The binder covers a surface of Mesomycoplasma signal peptidase I made mostly of β-strands. Two of these strands offer backbone hydrogen bonds to the binder, and around them lies a patch of hydrophobic side chains with polar and charged residues at its rim.

Target sequence: MFPTLQHGQKIFINRVKSPKRNDIVAFNYKEIVLIKRILGLPGDKIIVKDNEIYINDKKVATFIKSATFLFDGIVPENKFFAVGDNLENSSDSRDFGFFDLDDVIGIL

Starting design, a 76-residue minibinder: NNNDYEEDVLILVPIPPGQRPKKYKEIKAAMSEFLKKRGIEHKLLNAEGGGVALVVRISDKQYKELMKVADAVLAQ

In silico complex, binder last:
Amino acid sequence: MFPTLQHGQKIFINRVKSPKRNDIVAFNYKEIVLIKRILGLPGDKIIVKDNEIYINDKKVATFIKSATFLFDGIVPENKFFAVGDNLENSSDSRDFGFFDLDDVIGIL
Amino acid sequence: NNNDYEEDVLILVPIPPGQRPKKYKEIKAAMSEFLKKRGIEHKLLNAEGGGVALVVRISDKQYKELMKVADAVLAQ
Repeated sequence: MFPTLQHGQKIFINRVKSPKRNDIVAFNYKEIVLIKRILGLPGDKIIVKDNEIYINDKKVATFIKSATFLFDGIVPENKFFAVGDNLENSSDSRDFGFFDLDDVIGIL
Repeated sequence: NNNDYEEDVLILVPIPPGQRPKKYKEIKAAMSEFLKKRGIEHKLLNAEGGGVALVVRISDKQYKELMKVADAVLAQ
């Protein structure tokens, strides 16, 4: 279950540490700030099927809304794969593909 | 500034539906003016789901004052 954001909510962010798997990150995507959880980082083996995601041969997500970005390979350098904690109500890597680590604003 | 530590924060200010284009501009302008007057570097972006996202390093006192400015615009 992902946190509910409220009006004027102040969220402390860490801008010094490098993101790790399962961190929640704020990042810029096409001039919009997204807040998503990292499932895959550079070098991870990732399989994105219609309704499942595997990281390093371990199933890490199952969802009803089918992914449109399908992938079987290694997360590229300087990229990450991230999803919202509410998998049925999130537009994320399952729709957009990999995000750029250079666009990360901070870790929550 | 002994008791007023500055911290890196992301501030989310949702804007009600039906007011997006006008309120986005007004809130961004008011928050930017507040921060510029105080010499505070900041980045104003759009938030997923609507509204404004502000990336800034400010104290808790400055945050509270800034939110009063944003709330005043929303009340118009």

All structures and binding effects here are computed predictions, and none has been measured.

The binder's first strand runs along target Gly8 to Ile13, its second strand pairs with target Val33, and its third touches target Val33 and Ile105. Its second helix reaches target His7, Gly8 and Lys10. Each new design mutates the best binder so far, called the working design, and is compared with it.

## Design 1: V13T, V55M

Val13, on the binder's first strand, grazes target His7 and Gly8, while Val55, on its third, rests against target Ile105. For this binder, V13T with V55M is predicted to hinder binding.

Threonine settles against target His7 and methionine keeps the Ile105 contact, but binder Leu10 loses target Ile35. The longer methionine may disturb nearby packing, although either mutation could be responsible.

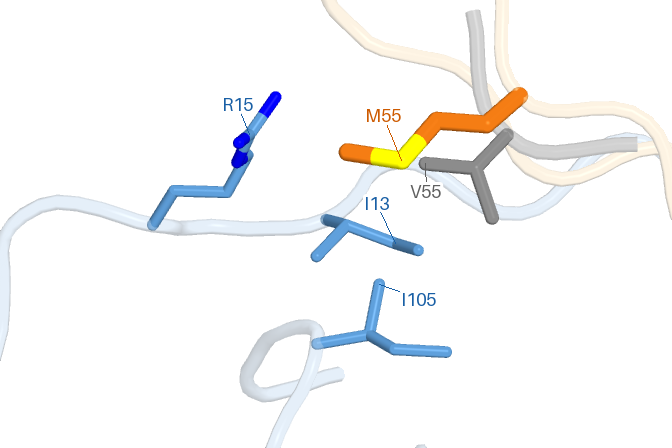
V55M near target Ile13, Arg15 and Ile105, with the old side chain gray, the new one orange and target residues blue. Each close-up shows one of several predicted models, with close polar atoms joined by dashes; a bond that most other predictions lack is treated as absent in the text.

## Design 2: I11R, N46S, Y63E

Binder Ile11 brushes target Gly8 and Gln9. Binder Asn46 pairs with target Val33 and touches Ile32, and binder Tyr63 hydrogen-bonds to the target's Gly8 backbone and leans on its Lys10. Per the model, these mutations probably lower affinity sharply.

No reliable bound arrangement emerges. Losing the tyrosine's contacts is one possible cause.

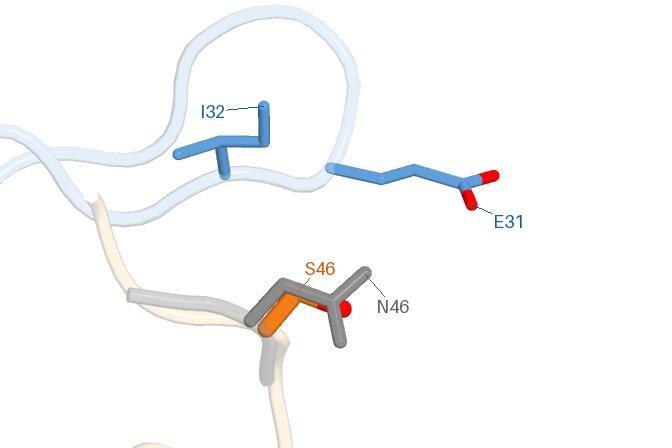
N46S beside target Glu31 and Ile32.

## Design 3: I11V, N46R

Binder Ile11 is marginal to the interface, whereas Asn46, on the second strand, lies against target Ile32 and Val33. The computed binding verdict for I11V with N46R: improved. This becomes the working design.

Valine makes no lasting contact. Arginine keeps the old contacts and adds a backbone hydrogen bond to target Glu31, which also gains a salt bridge from binder Lys43. Longer pairing here may outweigh the backbone bonds that binder Leu12 loses to target Gly8 and Gln9, though neither mutation is tested alone.

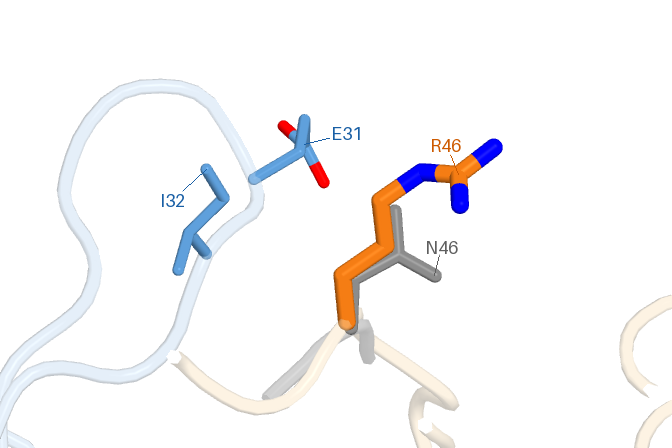
N46R beside target Glu31 and Ile32.

## Design 4: V11Q, L12W, D71T

In the binder, Val11 has no regular partner, Leu12 touches target Leu5, and Asp71 hydrogen-bonds to target His7. For predicted binding, the combination is very harmful.

The binder can no longer be placed with confidence. Tryptophan may be too bulky here, and threonine may not replace the aspartate's hydrogen bond.

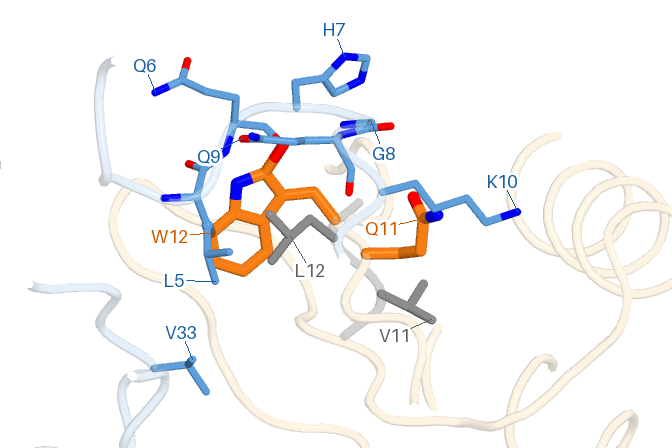
L12W and V11Q near target Leu5 to Lys10 and Val33.

## Design 5: V55L

Binder Val55 now nestles among target Ile13, Arg15 and Ile105. V55L is expected to leave the binder holding the target less tightly.

Leucine retains only Ile105. Binder Leu12 recovers its backbone bonds, but binder Leu10 loses its packing against target Ile11 and Ile35. As with methionine, a side chain larger than valine seems to unsettle the hydrophobic patch.

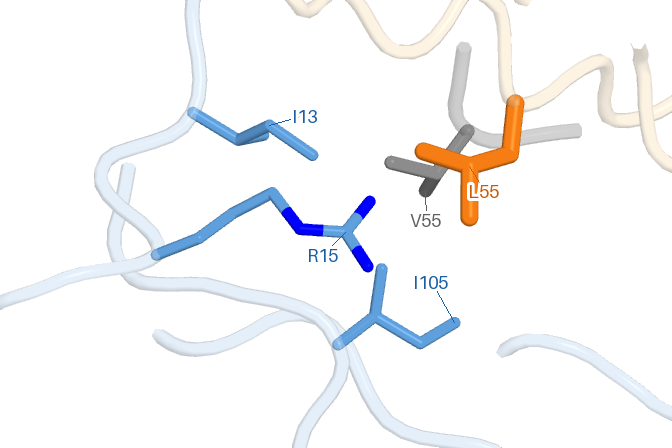
V55L among target Ile13, Arg15 and Ile105.

## Design 6: L45Y

Leu45, on the binder's second strand, touches target Asn28, Glu31 and Val33. For this binder, L45Y helps predicted binding, and it is carried forward.

Tyrosine keeps those neighbours and also reaches target Ile105, while binder Leu10 gains target Val33. The broad ring with its polar tip plausibly suits this mixed surface, enough to offset the lost salt bridge from binder Lys43.

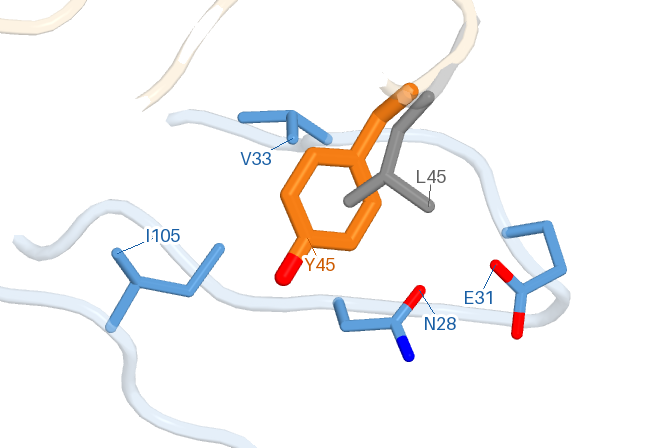
L45Y among target Asn28, Glu31, Val33 and Ile105.

## Design 7: E7F, A47I, M67H

In the binder, Glu7 lies against target Phe12, Ala47 skims target Leu5, Ile32 and Val33, and Met67 covers target His7 and Gly8. Per the model, the three mutations probably reduce affinity greatly.

Phenylalanine and isoleucine find no new partners, histidine makes only faint contact, and the first strand loses some packing and a backbone bond to target Gln9. The added bulk may shift the binder without buying useful contact.

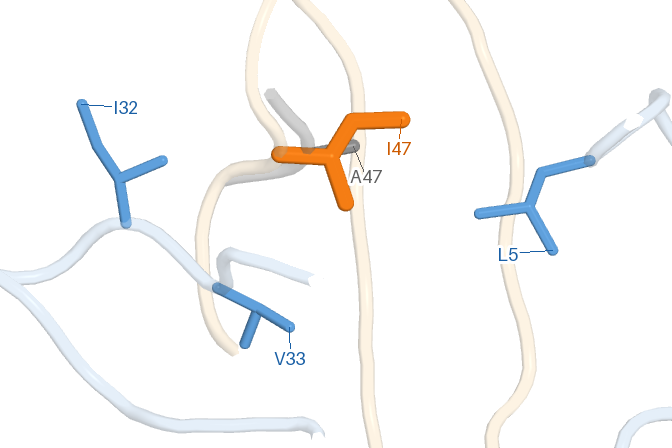
A47I near target Leu5, Ile32 and Val33.

## Design 8: V9K, L10K, E48N

Binder Val9 touches target Lys10 to Phe12, and binder Leu10 sits among target Ile11, Val33 and Ile35. Glu48, in a binder loop, contacts target Val33 and Leu34 and forms a salt bridge with target Lys36. The modelled binding verdict: much worse.

There is no dependable pose. Burying lysines against hydrophobic residues is probably costly, and asparagine cannot form the salt bridge.

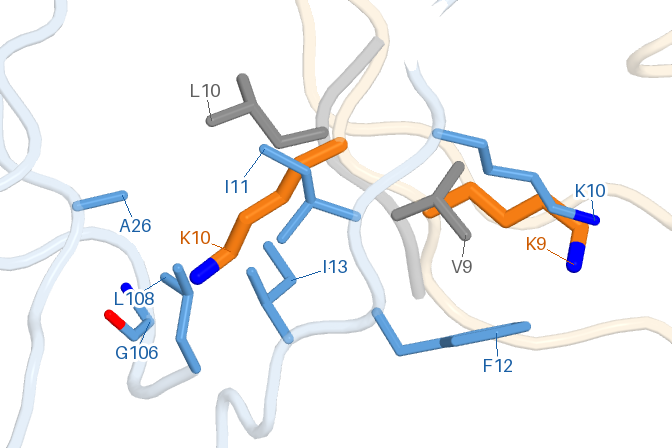
L10K and V9K, laid onto the earlier design's pose, near target Lys10 to Ile13.

## Design 9: P14L

Pro14 ends the binder's first strand against target Leu5, Gln6 and His7. For predicted binding, P14L is inconsequential, and the working design stays.

Leucine gives up target Leu5 but gains a backbone hydrogen bond to His7. Unlike proline, it has a backbone NH to donate, and the gain and loss may cancel.

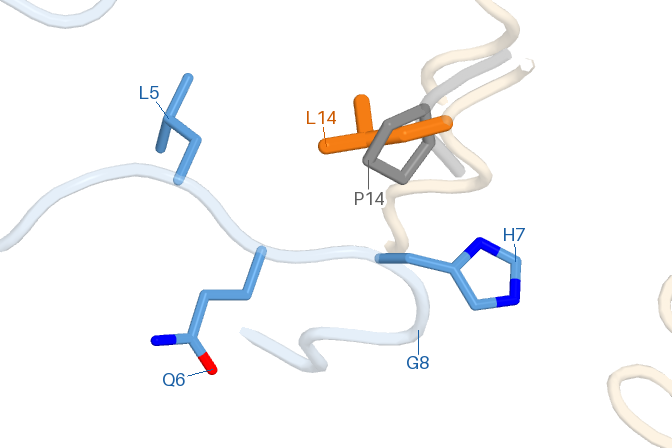
P14L beside target Leu5 to Gly8.

## Design 10: D8A, L10K, R46K

All three binder residues pair with the target's backbone: Asp8 with Ile13, Leu10 with Ile11, and Arg46 with Glu31 and Val33. Mutating them is expected to leave the binder attached far less tightly.

The complex is too uncertain to read contacts from. As in design 8, lysine in the hydrophobic patch is a suspect.

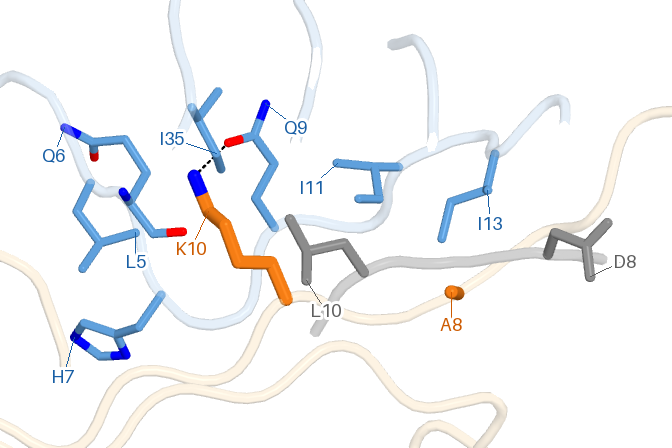
L10K and D8A near target Ile11, Ile13 and Ile35.

## Design 11: D8F

Binder Asp8 pairs with target Ile13 and lies against target Arg15. For this binder, D8F is predicted to hinder binding severely.

Phenylalanine still touches the arginine, but the backbone bond disappears. A large, uncharged ring probably fits poorly beside this positive residue and frays the strand pairing.

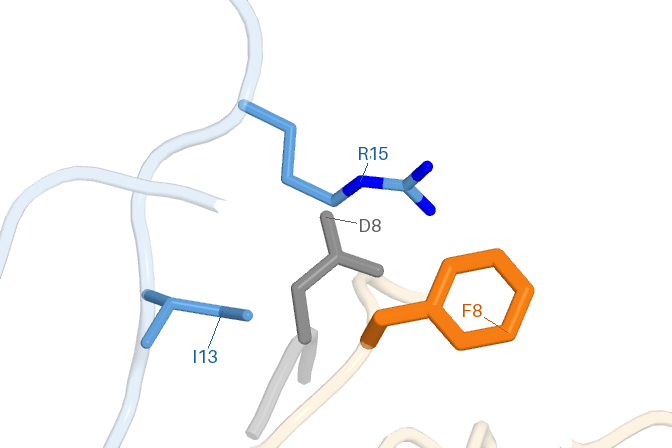
D8F beside target Ile13 and Arg15.

## Design 12: Y63R

From the binder's second helix, Tyr63 bonds to the target's Gly8 backbone and rests on its Lys10. Per the model, Y63R probably lowers affinity.

Arginine preserves both contacts but brings positive charge close to that lysine. Repulsion is the likely cost, despite a new salt bridge from binder Glu7 to the same residue.

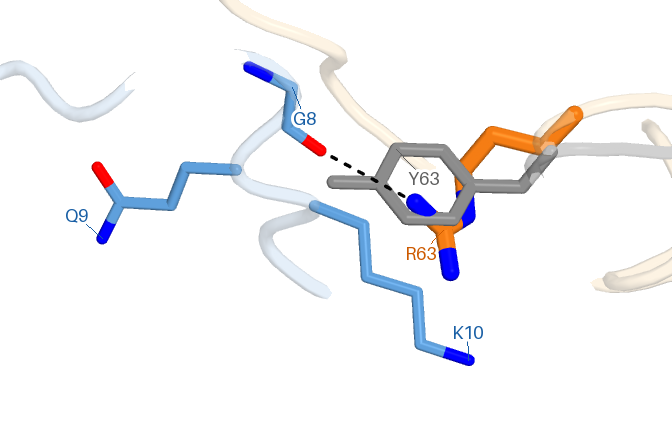
Y63R near target Gly8, Gln9 and Lys10.

## Design 13: L10Q, R46E, E48D

In the binder, Leu10 occupies the hydrophobic patch, Arg46 pairs with target Glu31 and Val33, and Glu48 bridges to target Lys36. The predicted binding verdict: greatly worsened.

No trustworthy arrangement is found. Glutamine may be too polar for the patch, glutamate may repel target Glu31, and aspartate may fall short of the lysine.

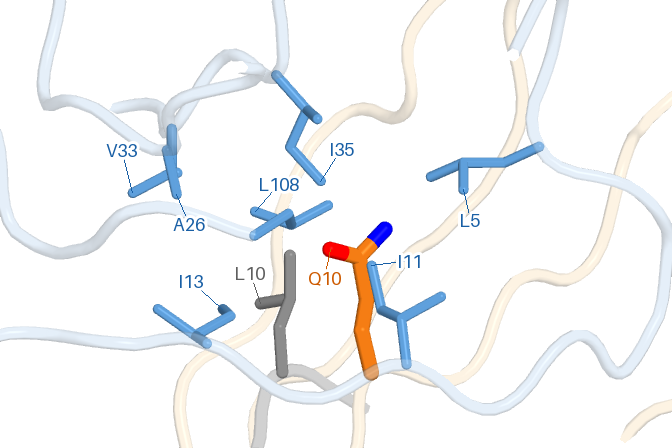
L10Q among target Ile11, Ile13, Val33 and Ile35.

## Design 14: L12I, P14L, P21A

Binder Leu12 pairs with target Gly8 and Gln9 and touches target Ile11. Binder Pro14 meets target Leu5 to His7, while Pro21, in the binder's first helix, has no stable contact. For computed binding, the set is beneficial, and all three join the working design.

Isoleucine keeps the backbone bonds and now presses against target Leu5 and Gln9. Leucine again bonds to target His7, though binder Glu48 loses its bond to target Val33. P14L alone was neutral, so the gain probably involves its companions, perhaps because β-branched isoleucine favors a strand and covers target Leu5.

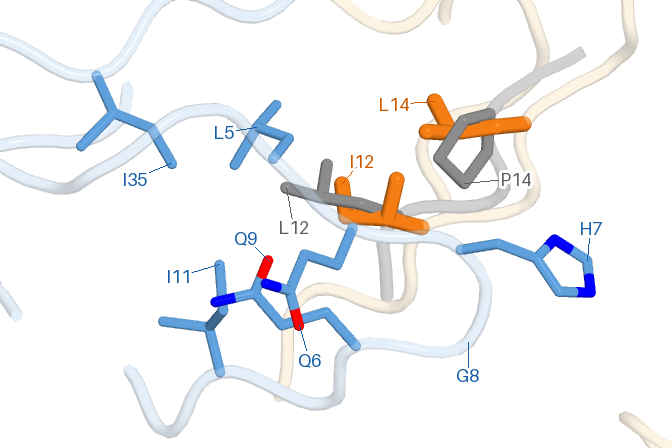
L12I and P14L near target Leu5 to Gln9, Ile11 and Ile35.

## Design 15: D4N, G18E, L66V

Binder Asp4 sits in a loop, Gly18 in the first helix and Leu66 in the second, none in steady contact with the target. These mutations are expected to leave the binder gripping more tightly, and they are kept.

The new residues also stay off the target. Binder Met67 gains contact with target His7, but the contacts do not really explain the improvement.

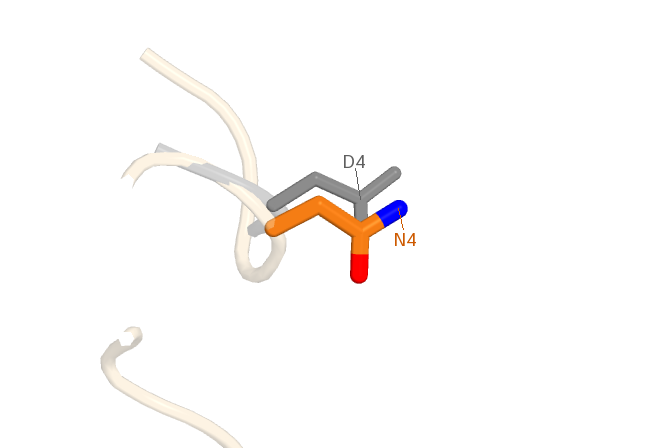
D4N, with no target residue close enough to draw.

## Design 16: D8S, L10R, D60N

Binder Asp8 and Leu10 pair with target Ile13 and Ile11, and binder Asp60 forms a salt bridge with target Lys10. For this binder, the mutations strongly hinder predicted binding.

The binder's placement becomes uncertain. Likely reasons are a charge in the hydrophobic patch and the removal of acids beside target Arg15 and Lys10.

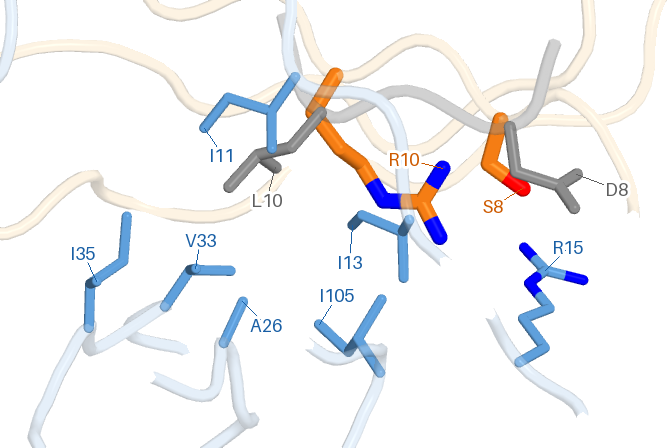
L10R and D8S near target Ile11, Ile13, Arg15 and Ile35.

## Design 17: D8E, V13Q, M67S

Binder Asp8 lies by target Ile13 and Arg15. Binder Val13 and Met67 both touch target His7, the methionine also covering Gly8. Per the model, this combination probably cuts affinity steeply.

Glutamate keeps the backbone bond and adds a salt bridge to target Arg15, and glutamine hydrogen-bonds to target His7, but serine loses touch with the target. Losing the methionine may outweigh those polar gains, since exposed polar bonds compete with water.

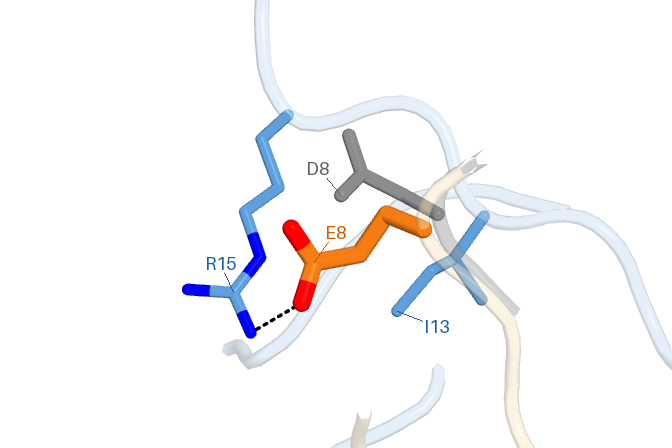
D8E beside target Ile13 and Arg15.

## Design 18: L14T

Binder Leu14 touches target Gln6 and His7, bonding to the latter through its backbone. The computed binding verdict for L14T: steady. The working design keeps leucine.

Threonine makes the same contacts, which suggests that the side chain matters little here.

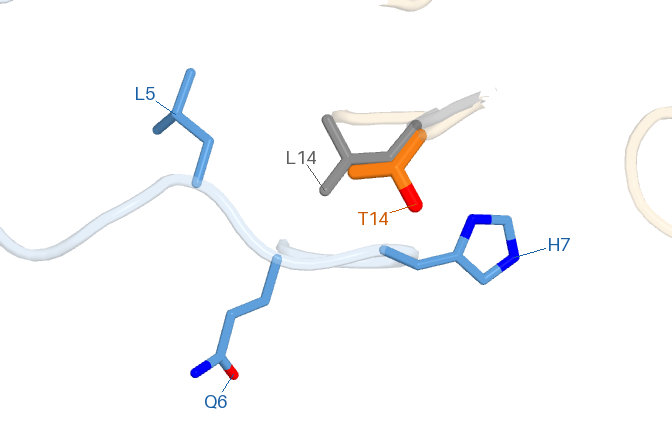
L14T beside target Leu5, Gln6 and His7.

## Design 19: D8E, L10F

Binder Asp8 meets target Ile13 and Arg15, and binder Leu10 fits among target Ile11, Val33 and Ile35. For modelled binding, D8E with L10F is very harmful.

Glutamate again bridges to target Arg15 and phenylalanine adds target Ile13, while binder Tyr45 loses target Glu31. These contacts do not explain so large a drop. The ring may crowd the patch, or D8E, shared with design 17, may itself be costly.

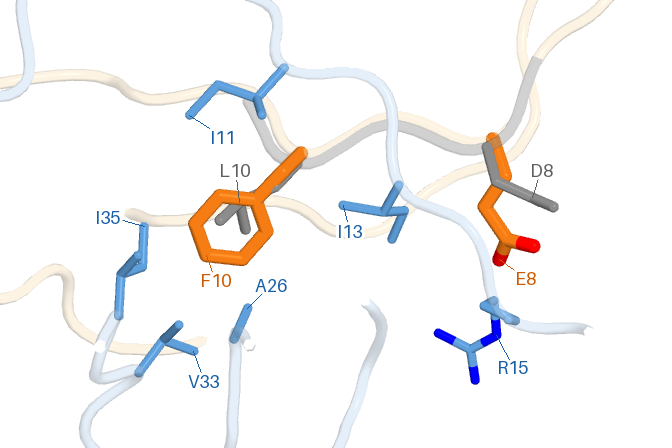
L10F and D8E near target Ile11, Ile13, Arg15, Val33 and Ile35.

## What the target wants

Design 15 is the best overall, with a confidently modelled interface and predicted binding far better than at the start. It carries D4N, I11V, L12I, P14L, G18E, P21A, L45Y, N46R and L66V.

Final sequence: NNNNYEEDVLVIVLIPPEQRAKKYKEIKAAMSEFLKKRGIEHKLYRAEGGGVALVVRISDKQYKEVMKVADAVLAQ

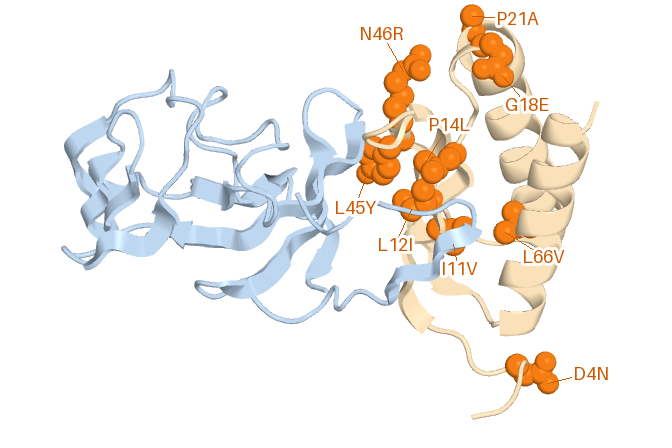
The final complex, with the target pale blue, the binder pale orange and side chains that differ from the start as orange spheres.

The predictions favor a binder that pairs its backbone with both target strands, through binder positions 8, 10 and 12 on one side and 46 on the other. Over the hydrophobic patch, they favor leucine at 10, a compact valine at 55 and tyrosine at 45. Binder Ile12 and Arg46 also belong to improved designs, although each arrives with other mutations.

At the rim, the favored binder keeps Asp8 by target Arg15, Glu48 by target Lys36, Asp60 and Tyr63 by target Lys10, and Met67 and Asp71 by target His7. Position 14 tolerates proline, leucine or threonine.

Single mutations predict a cost for phenylalanine at 8, leucine at 55 and arginine at 63. Combined mutations argue, less directly, against charged, polar or aromatic residues at 10 and against replacing binder Met67. Extra contacts alone do not ensure better predicted binding, so the safer mutations appear to be those that preserve the strand pairing and the close hydrophobic fit.